# Fitting a helical minibinder to an acidic sheet

A protein surface rich in carboxylates poses an awkward chemical problem. Its charged groups are well served by water, so a binder that covers them has to offer something in exchange while also fitting the hydrophobic side chains scattered between them. The target here, a DUF2283 domain-containing protein from Methanobacterium, presents such a mixture across its strands and loops.

The target sequence: MDKTFKMDKDYDVQNDVLYLRIKDDYKYKESIEIEDNIIVDLDVNYRPVALEIVEATSILDVSKFSLKKLIKWDMYIKIDEDSIRINASFIVPVRHRKVEKPITAKTMNDINLPNMQTHYDLATA

The starting design, a helical minibinder of 85 residues: SQRERSRLFAAAPAAGGPNAEQYSREIRVYYTRVGKYVKRRREALERRGRPLSDADFDQAFDEAVAEYDVPPADVPVLRALVRAR

Predicted complex (target, then binder):
């Protein structure tokens, strides 16, 4: 069973950018763009180690208030010969409720990243 | 191309010196904003049957730099990143 990496959240309210990065130390190697607003950082083993979502309120369809109080982020990244896929589910507060929403993103594996699959979730406080 | 963009993203942290991580975050915000501005211009020209020429690119890029108040120090790396899109 693959290891699940714990991530820390950093929401830049002024610029509306959501940053998620694993808590483990890593050696950065390069970044890839999955879609126009989504950038993934890879370590020296081509493992995804960070996610950046620009214009996060629009992409995730939630308010800045909700993103500041992100409760849960479960994410699965799969790299195969043809594609790089992100599937995530997240939970934010809305008034007195917790709202769960999905997010998916996909691009072609044009640069021949090695096949891998990795699970991530938000570190608890 | 994705590989050219990946190489340029990797180079940007070195340009930031001791604040490489923060610099990399900032350049990505401008990359997205300016890139989408240029993309809209490309699409508008394509609807009229015209490709985005090098001159059209530079004009749209310079307009976006002014629109989003892109720091002058970031302009050269950003131009290369957006051109590679």
């Amino acid at each position: 069973m693959d290891k699940t990496f714990k991530m820390d959240k950093d929401y830049d309210v002024q610029n509306d950018v959501l940053y998620l990065r694993i808590k483990d130390d890593y050696k950065y190697k390069e970044s890839i763009e999955i879609e126009d607003n989504i950038i993934v950082d890879l370590d020296v083993n081509y493992r995804p180690v960070a996610l950046e979502i620009v214009e996060a309120t629009s992409i995730l369809d939630v308010s800045k208030f909700s993103l500041k109080k992100l409760i849960k982020w479960d994410m699965y990244i799969k790299i195969d010969e043809d594609s790089i896929r992100i599937n995530a589910s997240f939970i934010v507060p809305v008034r007195h409720r917790k709202v769960e929403k999905p997010i998916t993103a996909k691009t072609m594996n044009d640069i021949n990243l090695p096949n891998m699959q990795t699970h991530y979730d938000l570190a608890t406080a | 191309s994705q590989r050219e963009r990946s190489r340029l993203f990797a180079a940007a942290p070195a340009a930031g010196g001791p604040n490489a991580e923060q610099y990399s975050r900032e350049i990505r915000v401008y990359y997205t904003r300016v890139g989408k501005y240029v993309k809209r211009r490309r699409e508008a020209l394509e609807r009229r049957g015209r490709p985005l020429s090098d001159a059209d690119f530079d004009q749209a890029f310079d307009e976006a730099v002014a629109e989003y108040d892109v720091p002058p120090a970031d302009v050269p790396v950003l131009r290369a990143l957006v051109r590679a899109r």

All structures and binding outcomes here are computed, not measured. Each step makes one or more swaps in the parent sequence, meaning the best design so far.

## Helices 1 and 2 against the strands

If you make R3K, R5F and R25Q in this binder, predicted binding goes down. In the parent sequence, R3 on helix 1 lies against target I111 and hydrogen-bonds to its backbone, while nearby R5 forms a salt bridge with target E33. On helix 2, R25 pairs with target D10 and rests on target Y19. The variant cannot be placed reliably. Removing positive charges that face acids is a plausible cost, though no single swap can be blamed.

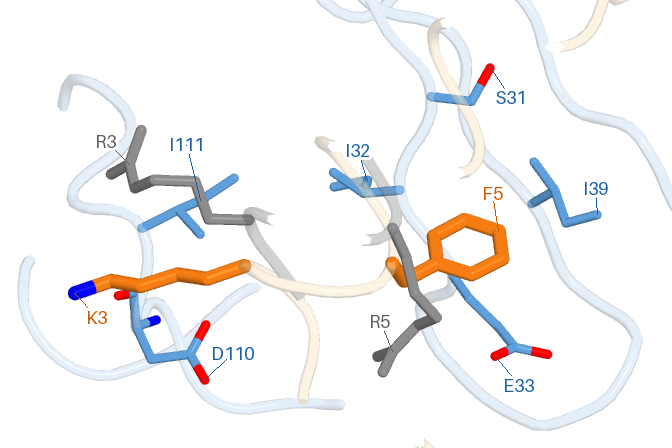
R5F and R3K near target S31, I32, E33 and I111, with old side chains in gray, new ones in orange and target residues in blue. Here and below, any dashes link polar atoms that lie close in one sampled model; the text counts only contacts that most of the models share.

The binder is next altered by Y31F, and its modelled grip loosens. The helix 2 tyrosine leans on target E33 and hydrogen-bonds to it. Phenylalanine keeps the ring but lacks the hydroxyl, which suggests that the hydrogen bond matters, although there is no dependable structure of the variant complex to confirm it.

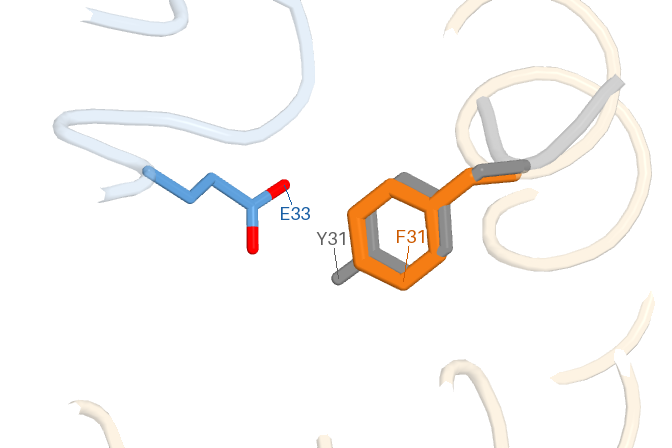
Y31F beside target E33.

With R25L alone, predicted binding deteriorates against the parent sequence. Leucine could in principle cover target Y19, but it cannot replace arginine's salt bridge to target D10. Its actual contacts are uncertain, so the inference is simply that a hydrophobic side chain is not enough here.

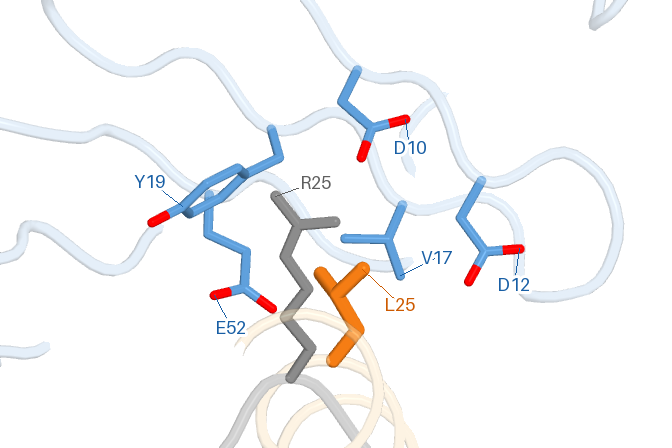
R25L among target D10, D12, V17, Y19 and E52.

The next swap is Q2L, and the computed verdict is a loss. At the start of helix 1, glutamine nestles against target I32 and I111 and hydrogen-bonds to the backbone of target E33. Leucine might seem a natural neighbour for isoleucines, yet no convincing bound arrangement emerges. The amide probably helps to locate this end of the helix.

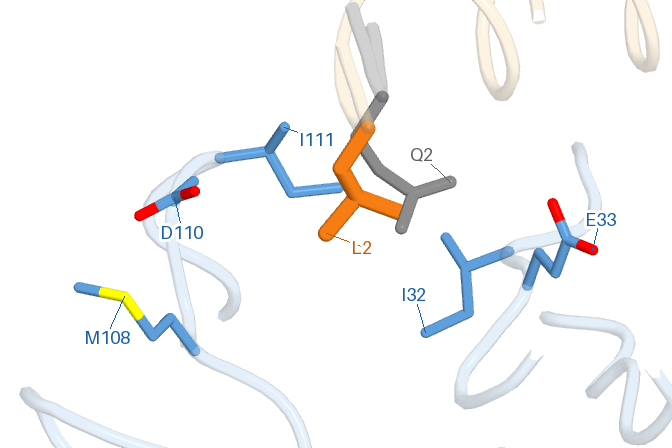
Q2L near target I32, E33, M108, D110 and I111.

If A10T, R25L and R85K are engineered into this binder, the target is expected to find it a looser partner. In the parent, A10 on helix 1 only grazes target Y28 and K29, while the terminal R85 pairs with target E33 and D36. The new contacts are unresolved. Since R25L is unfavorable by itself, this step says little about the other swaps.

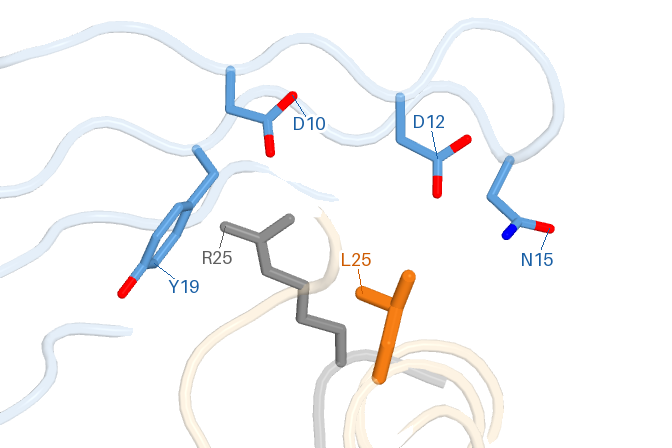
R25L with target D10, D12, N15 and Y19.

For R25T, R28L and Y31L, predicted binding is lower. Binder R28, in the middle of helix 2, forms salt bridges with target D41 and E52, hydrogen-bonds to target S31 and lies across target I39. Together the swaps remove the groups that complement target D10, E33, D41 and E52, which may be why the variant finds no clear seat.

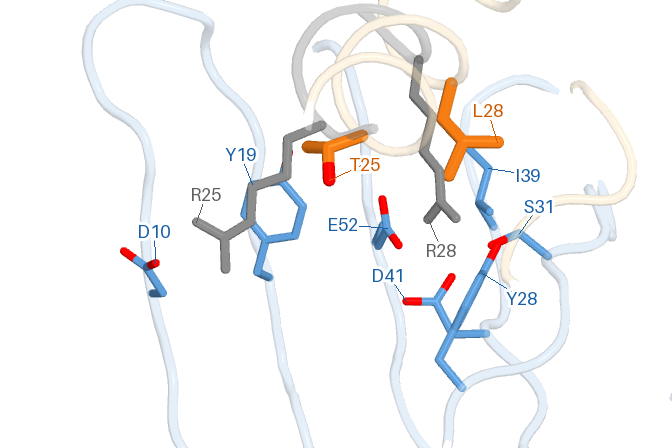
R28L and R25T near target D10, Y19, S31, I39, D41 and E52.

Make F9R, R25K and R85N, and computed binding goes down. The parent's F9, on helix 1, covers target S31 and I39. The swaps replace that ring with a charge, shorten the partner of target D10 and neutralize the terminal side chain. Without a trustworthy model of the complex, the cause stays open. The starting design remains the parent sequence.

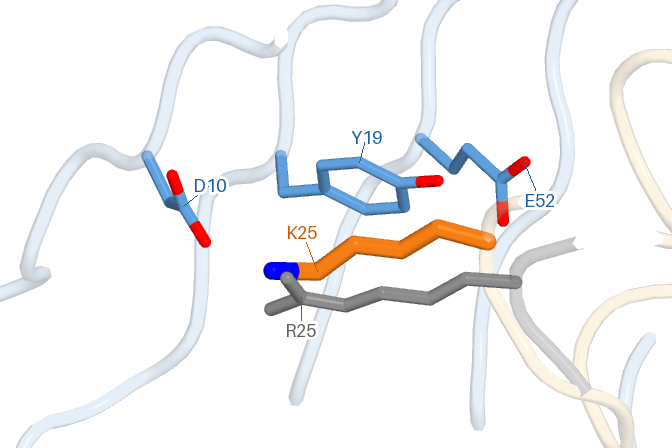
R25K near target D10, Y19 and E52, with the variant laid onto the earlier design's pose.

## Helix 2 and the region around target V54 and E55

The binder is altered by P13H, Y30N and K36S, and its predicted grip tightens greatly. On helix 1, H13 rests against target Y28, where proline made no lasting contact. On helix 2, position 30 has no steady partner before or after, and S36 only brushes target E55, giving up lysine's salt bridge. Elsewhere, binder A10 meets target E30, binder R25 is relieved of the nearby positive charge of target R21, and binder R85 loses its pairing with target E33.

The new ring contact and the removal of a proline from a helix are both reasonable explanations, but neither is isolated. All three swaps enter the parent sequence.

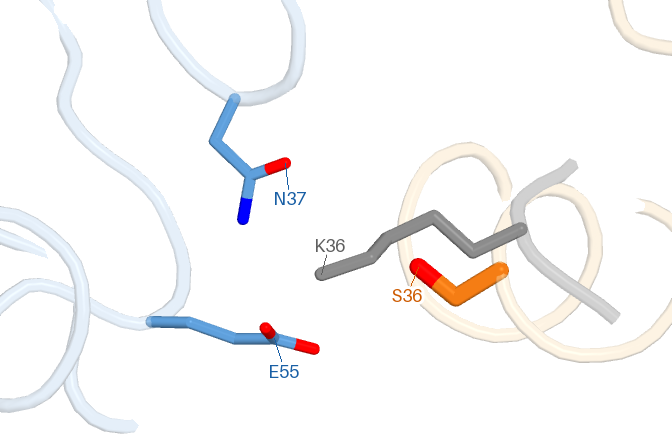
K36S beside target N37 and E55.

With R5Q, V29M and R33S, modelled binding falls below that of the new parent. Binder Q5 trades a salt bridge with target E33 for hydrogen bonds to its side chain and backbone. On helix 2, M29 touches target N15 as valine did, while S33 loses arginine's hydrogen bond to that residue. Binder Q2 gains contacts with target D110 and I111, apparently too little compensation for the lost arginines.

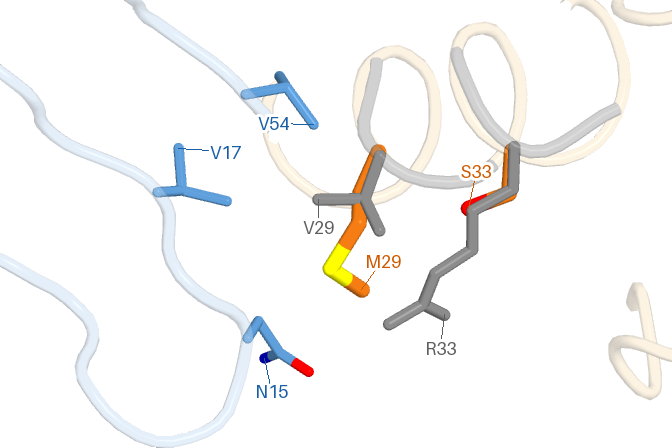
V29M and R33S near target N15, V17 and V54.

Next comes S24G, and the computed verdict is a gain. Neither serine nor glycine at this helix 2 position steadily touches the target, so direct contacts do not explain it. The binder may settle a little differently: its V29 now meets target V17 and its R85 regains target E33, while its F9 leaves target I39. G24 is carried forward.

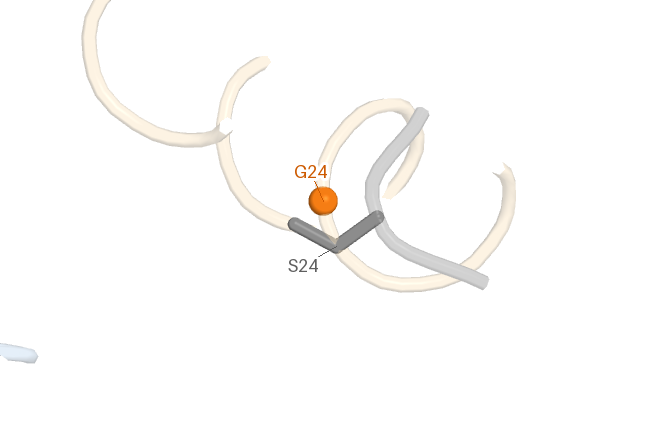
S24G, with no target residue close enough to be drawn.

If T32A, R33L and L78I are built in, the target is predicted to find the binder a tighter partner. Binder A32 keeps threonine's contact with target V54 but drops the one with target N37. L33 gives up arginine's hydrogen bonds to target N15 and joins A32 against the valine. Position 78, on helix 4, stays out of the interface.

Around them, binder Y31 gains packing with target I39, S36 hydrogen-bonds to target N37, Q2 bonds to the backbone of target E33, and R85 lets go of target D36. A better hydrophobic fit around target V54 is a plausible reading, though the swaps are not separated. All three are kept.

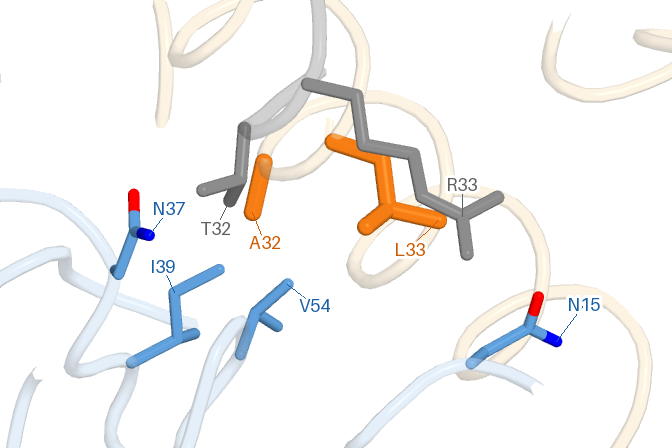
T32A and R33L among target N15, N37, I39 and V54.

For H13Y, S36R and V65A, predicted binding is far lower. Binder Y13 sits on target Y28 as histidine did, and position 65 on helix 3 makes no steady contact either way. R36 exchanges serine's hydrogen bond to target N37 for packing and a salt bridge with target E55. Meanwhile binder R40 loses its own bridge to that glutamate, L33 comes off target V54 and Q2 off target I111, although F9 recovers target I39. A long cation at position 36 may compete with R40 and disturb the fit, so a new salt bridge need not be a net benefit.

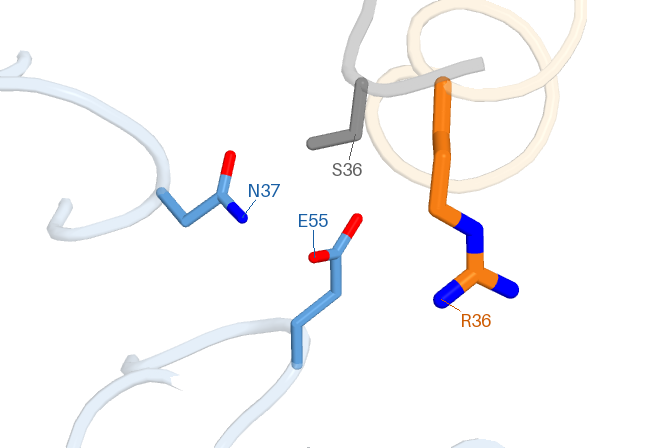
S36R beside target N37 and E55.

## The polar rim and the acidic centre

If you make Q2N, E21Q and L33I, expected binding goes down. The shorter binder N2 leaves target I32, E33 and I111 and hydrogen-bonds instead to target T107, D110 and the backbone of M108. On helix 2, Q21 replaces a salt bridge to target R21 with a hydrogen bond to target Y26, and I33 scarcely reaches target V54. Lost hydrophobic packing could outweigh the new polar contacts, which include one from binder R85 to target N37.

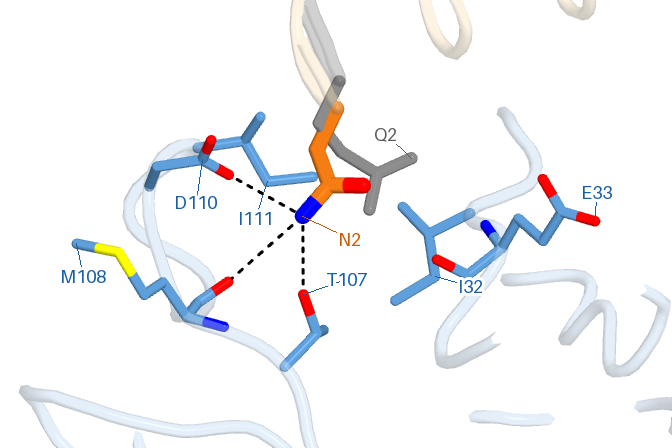
Q2N near target I32, E33, T107, M108, D110 and I111.

The binder is altered by R85L alone, and its modelled hold loosens. Arginine forms a salt bridge with target E33, which leucine merely skims. Binder L33 picks up a contact with target N15, but the terminal charge seems to be worth more.

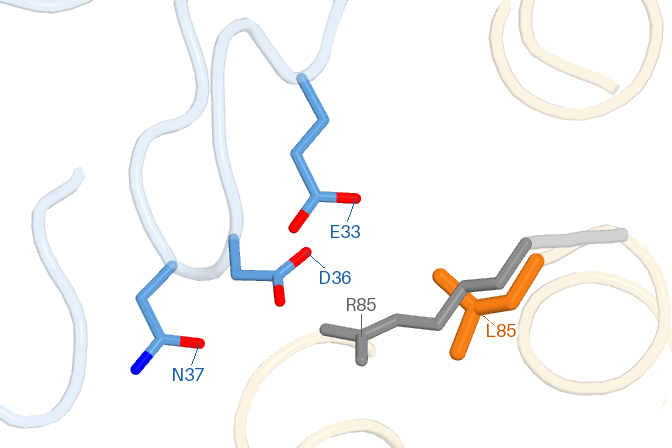
R85L near target E33, D36 and N37.

With K39R, R40K and Y68N, predicted binding holds about steady. On helix 2, R39 keeps the packing and salt bridge with target D36, and K40 still pairs with target E55. On helix 3, N68 loses tyrosine's faint touch on target E55, while binder S36 moves its hydrogen bond from target N37 to that glutamate. Either cation appears to serve at 39 and 40. The parent sequence is unchanged.

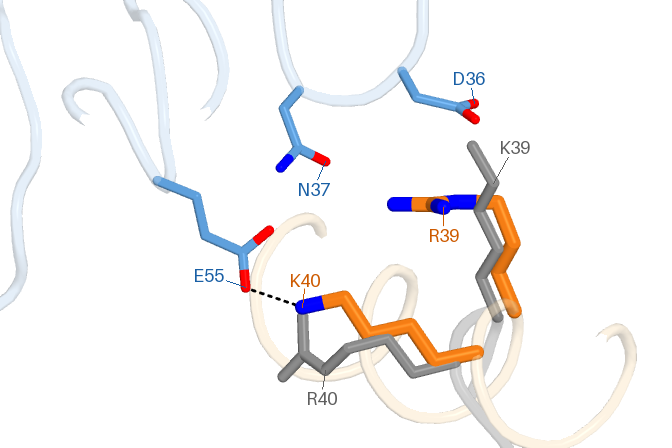
K39R and R40K with target D36, N37 and E55.

E21Q is tried by itself, and the computed verdict is roughly neutral. The salt bridge to target R21 disappears, leaving glutamine in only glancing contact with target R21 and Y26. That ion pair may barely repay the cost of shedding water. The earlier loss with Q2N, E21Q and L33I therefore more likely arose at position 2 or 33. The swap is not kept.

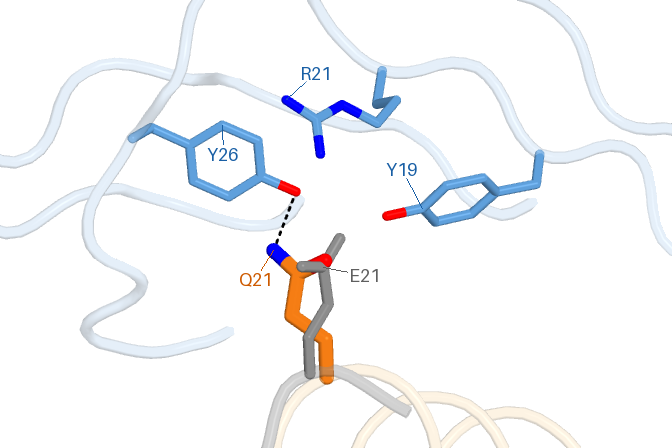
E21Q near target Y19, R21 and Y26.

If F9L, E21R and R28E are engineered in, the target is expected to find the binder a far looser partner. The variant has no reliable placement, but the parent's contacts suggest a reason. Binder R21 would face the target's own R21, and binder E28 would confront target D41 and E52, turning attraction into repulsion at both sites. L9 also removes the ring that lies on target S31. The share due to each swap is unknown.

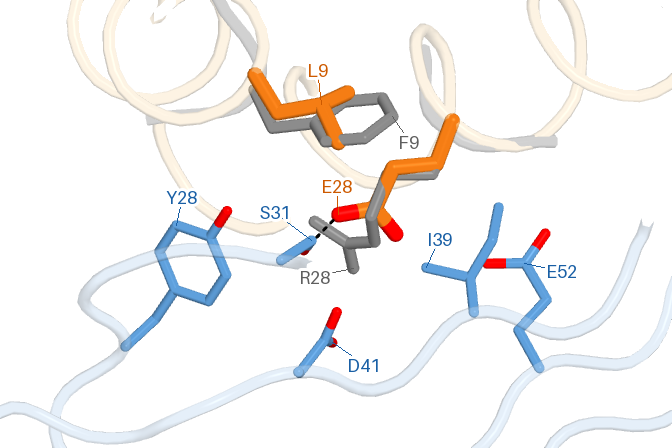
R28E and F9L among target Y28, S31, I39, D41 and E52.

## The whole interface

The best design overall carries P13H, S24G, Y30N, T32A, R33L, K36S and L78I. It is predicted to bind far better than the start, with a confidently modelled interface.

Its sequence: SQRERSRLFAAAHAAGGPNAEQYGREIRVNYALVGSYVKRRREALERRGRPLSDADFDQAFDEAVAEYDVPPADVPVIRALVRAR

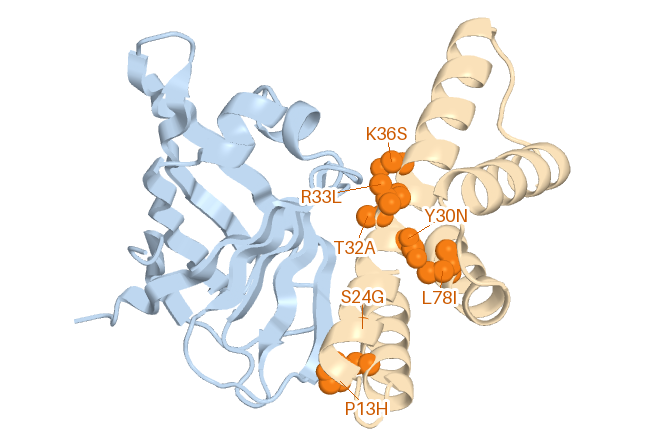
The final complex, with the target in pale blue, the binder in pale orange and side chains that differ from the start as orange spheres.

The predictions favor a binder that meets the target's acids with positive charge: R5 and R85 at target E33, R25 at target D10, R28 at target D41 and E52, and lysine or arginine at 39 and 40 for target D36 and E55. Single swaps support R25 and R85, along with Q2 and Y31, which each combine packing with a hydrogen bond. Binder position 21 accepts glutamate or glutamine, and glycine is preferred to serine at 24.

Grouped swaps suggest, less firmly, keeping phenylalanine at 9, placing histidine at 13 against target Y28, covering target V54 with alanine at 32 and leucine at 33, and using a small polar residue at 36. The predictions argue against a long cation at 36, against setting like charges face to face at 21 and 28, and against purely hydrophobic replacements at 2, 25, 31 and 85, where the target offers a polar partner.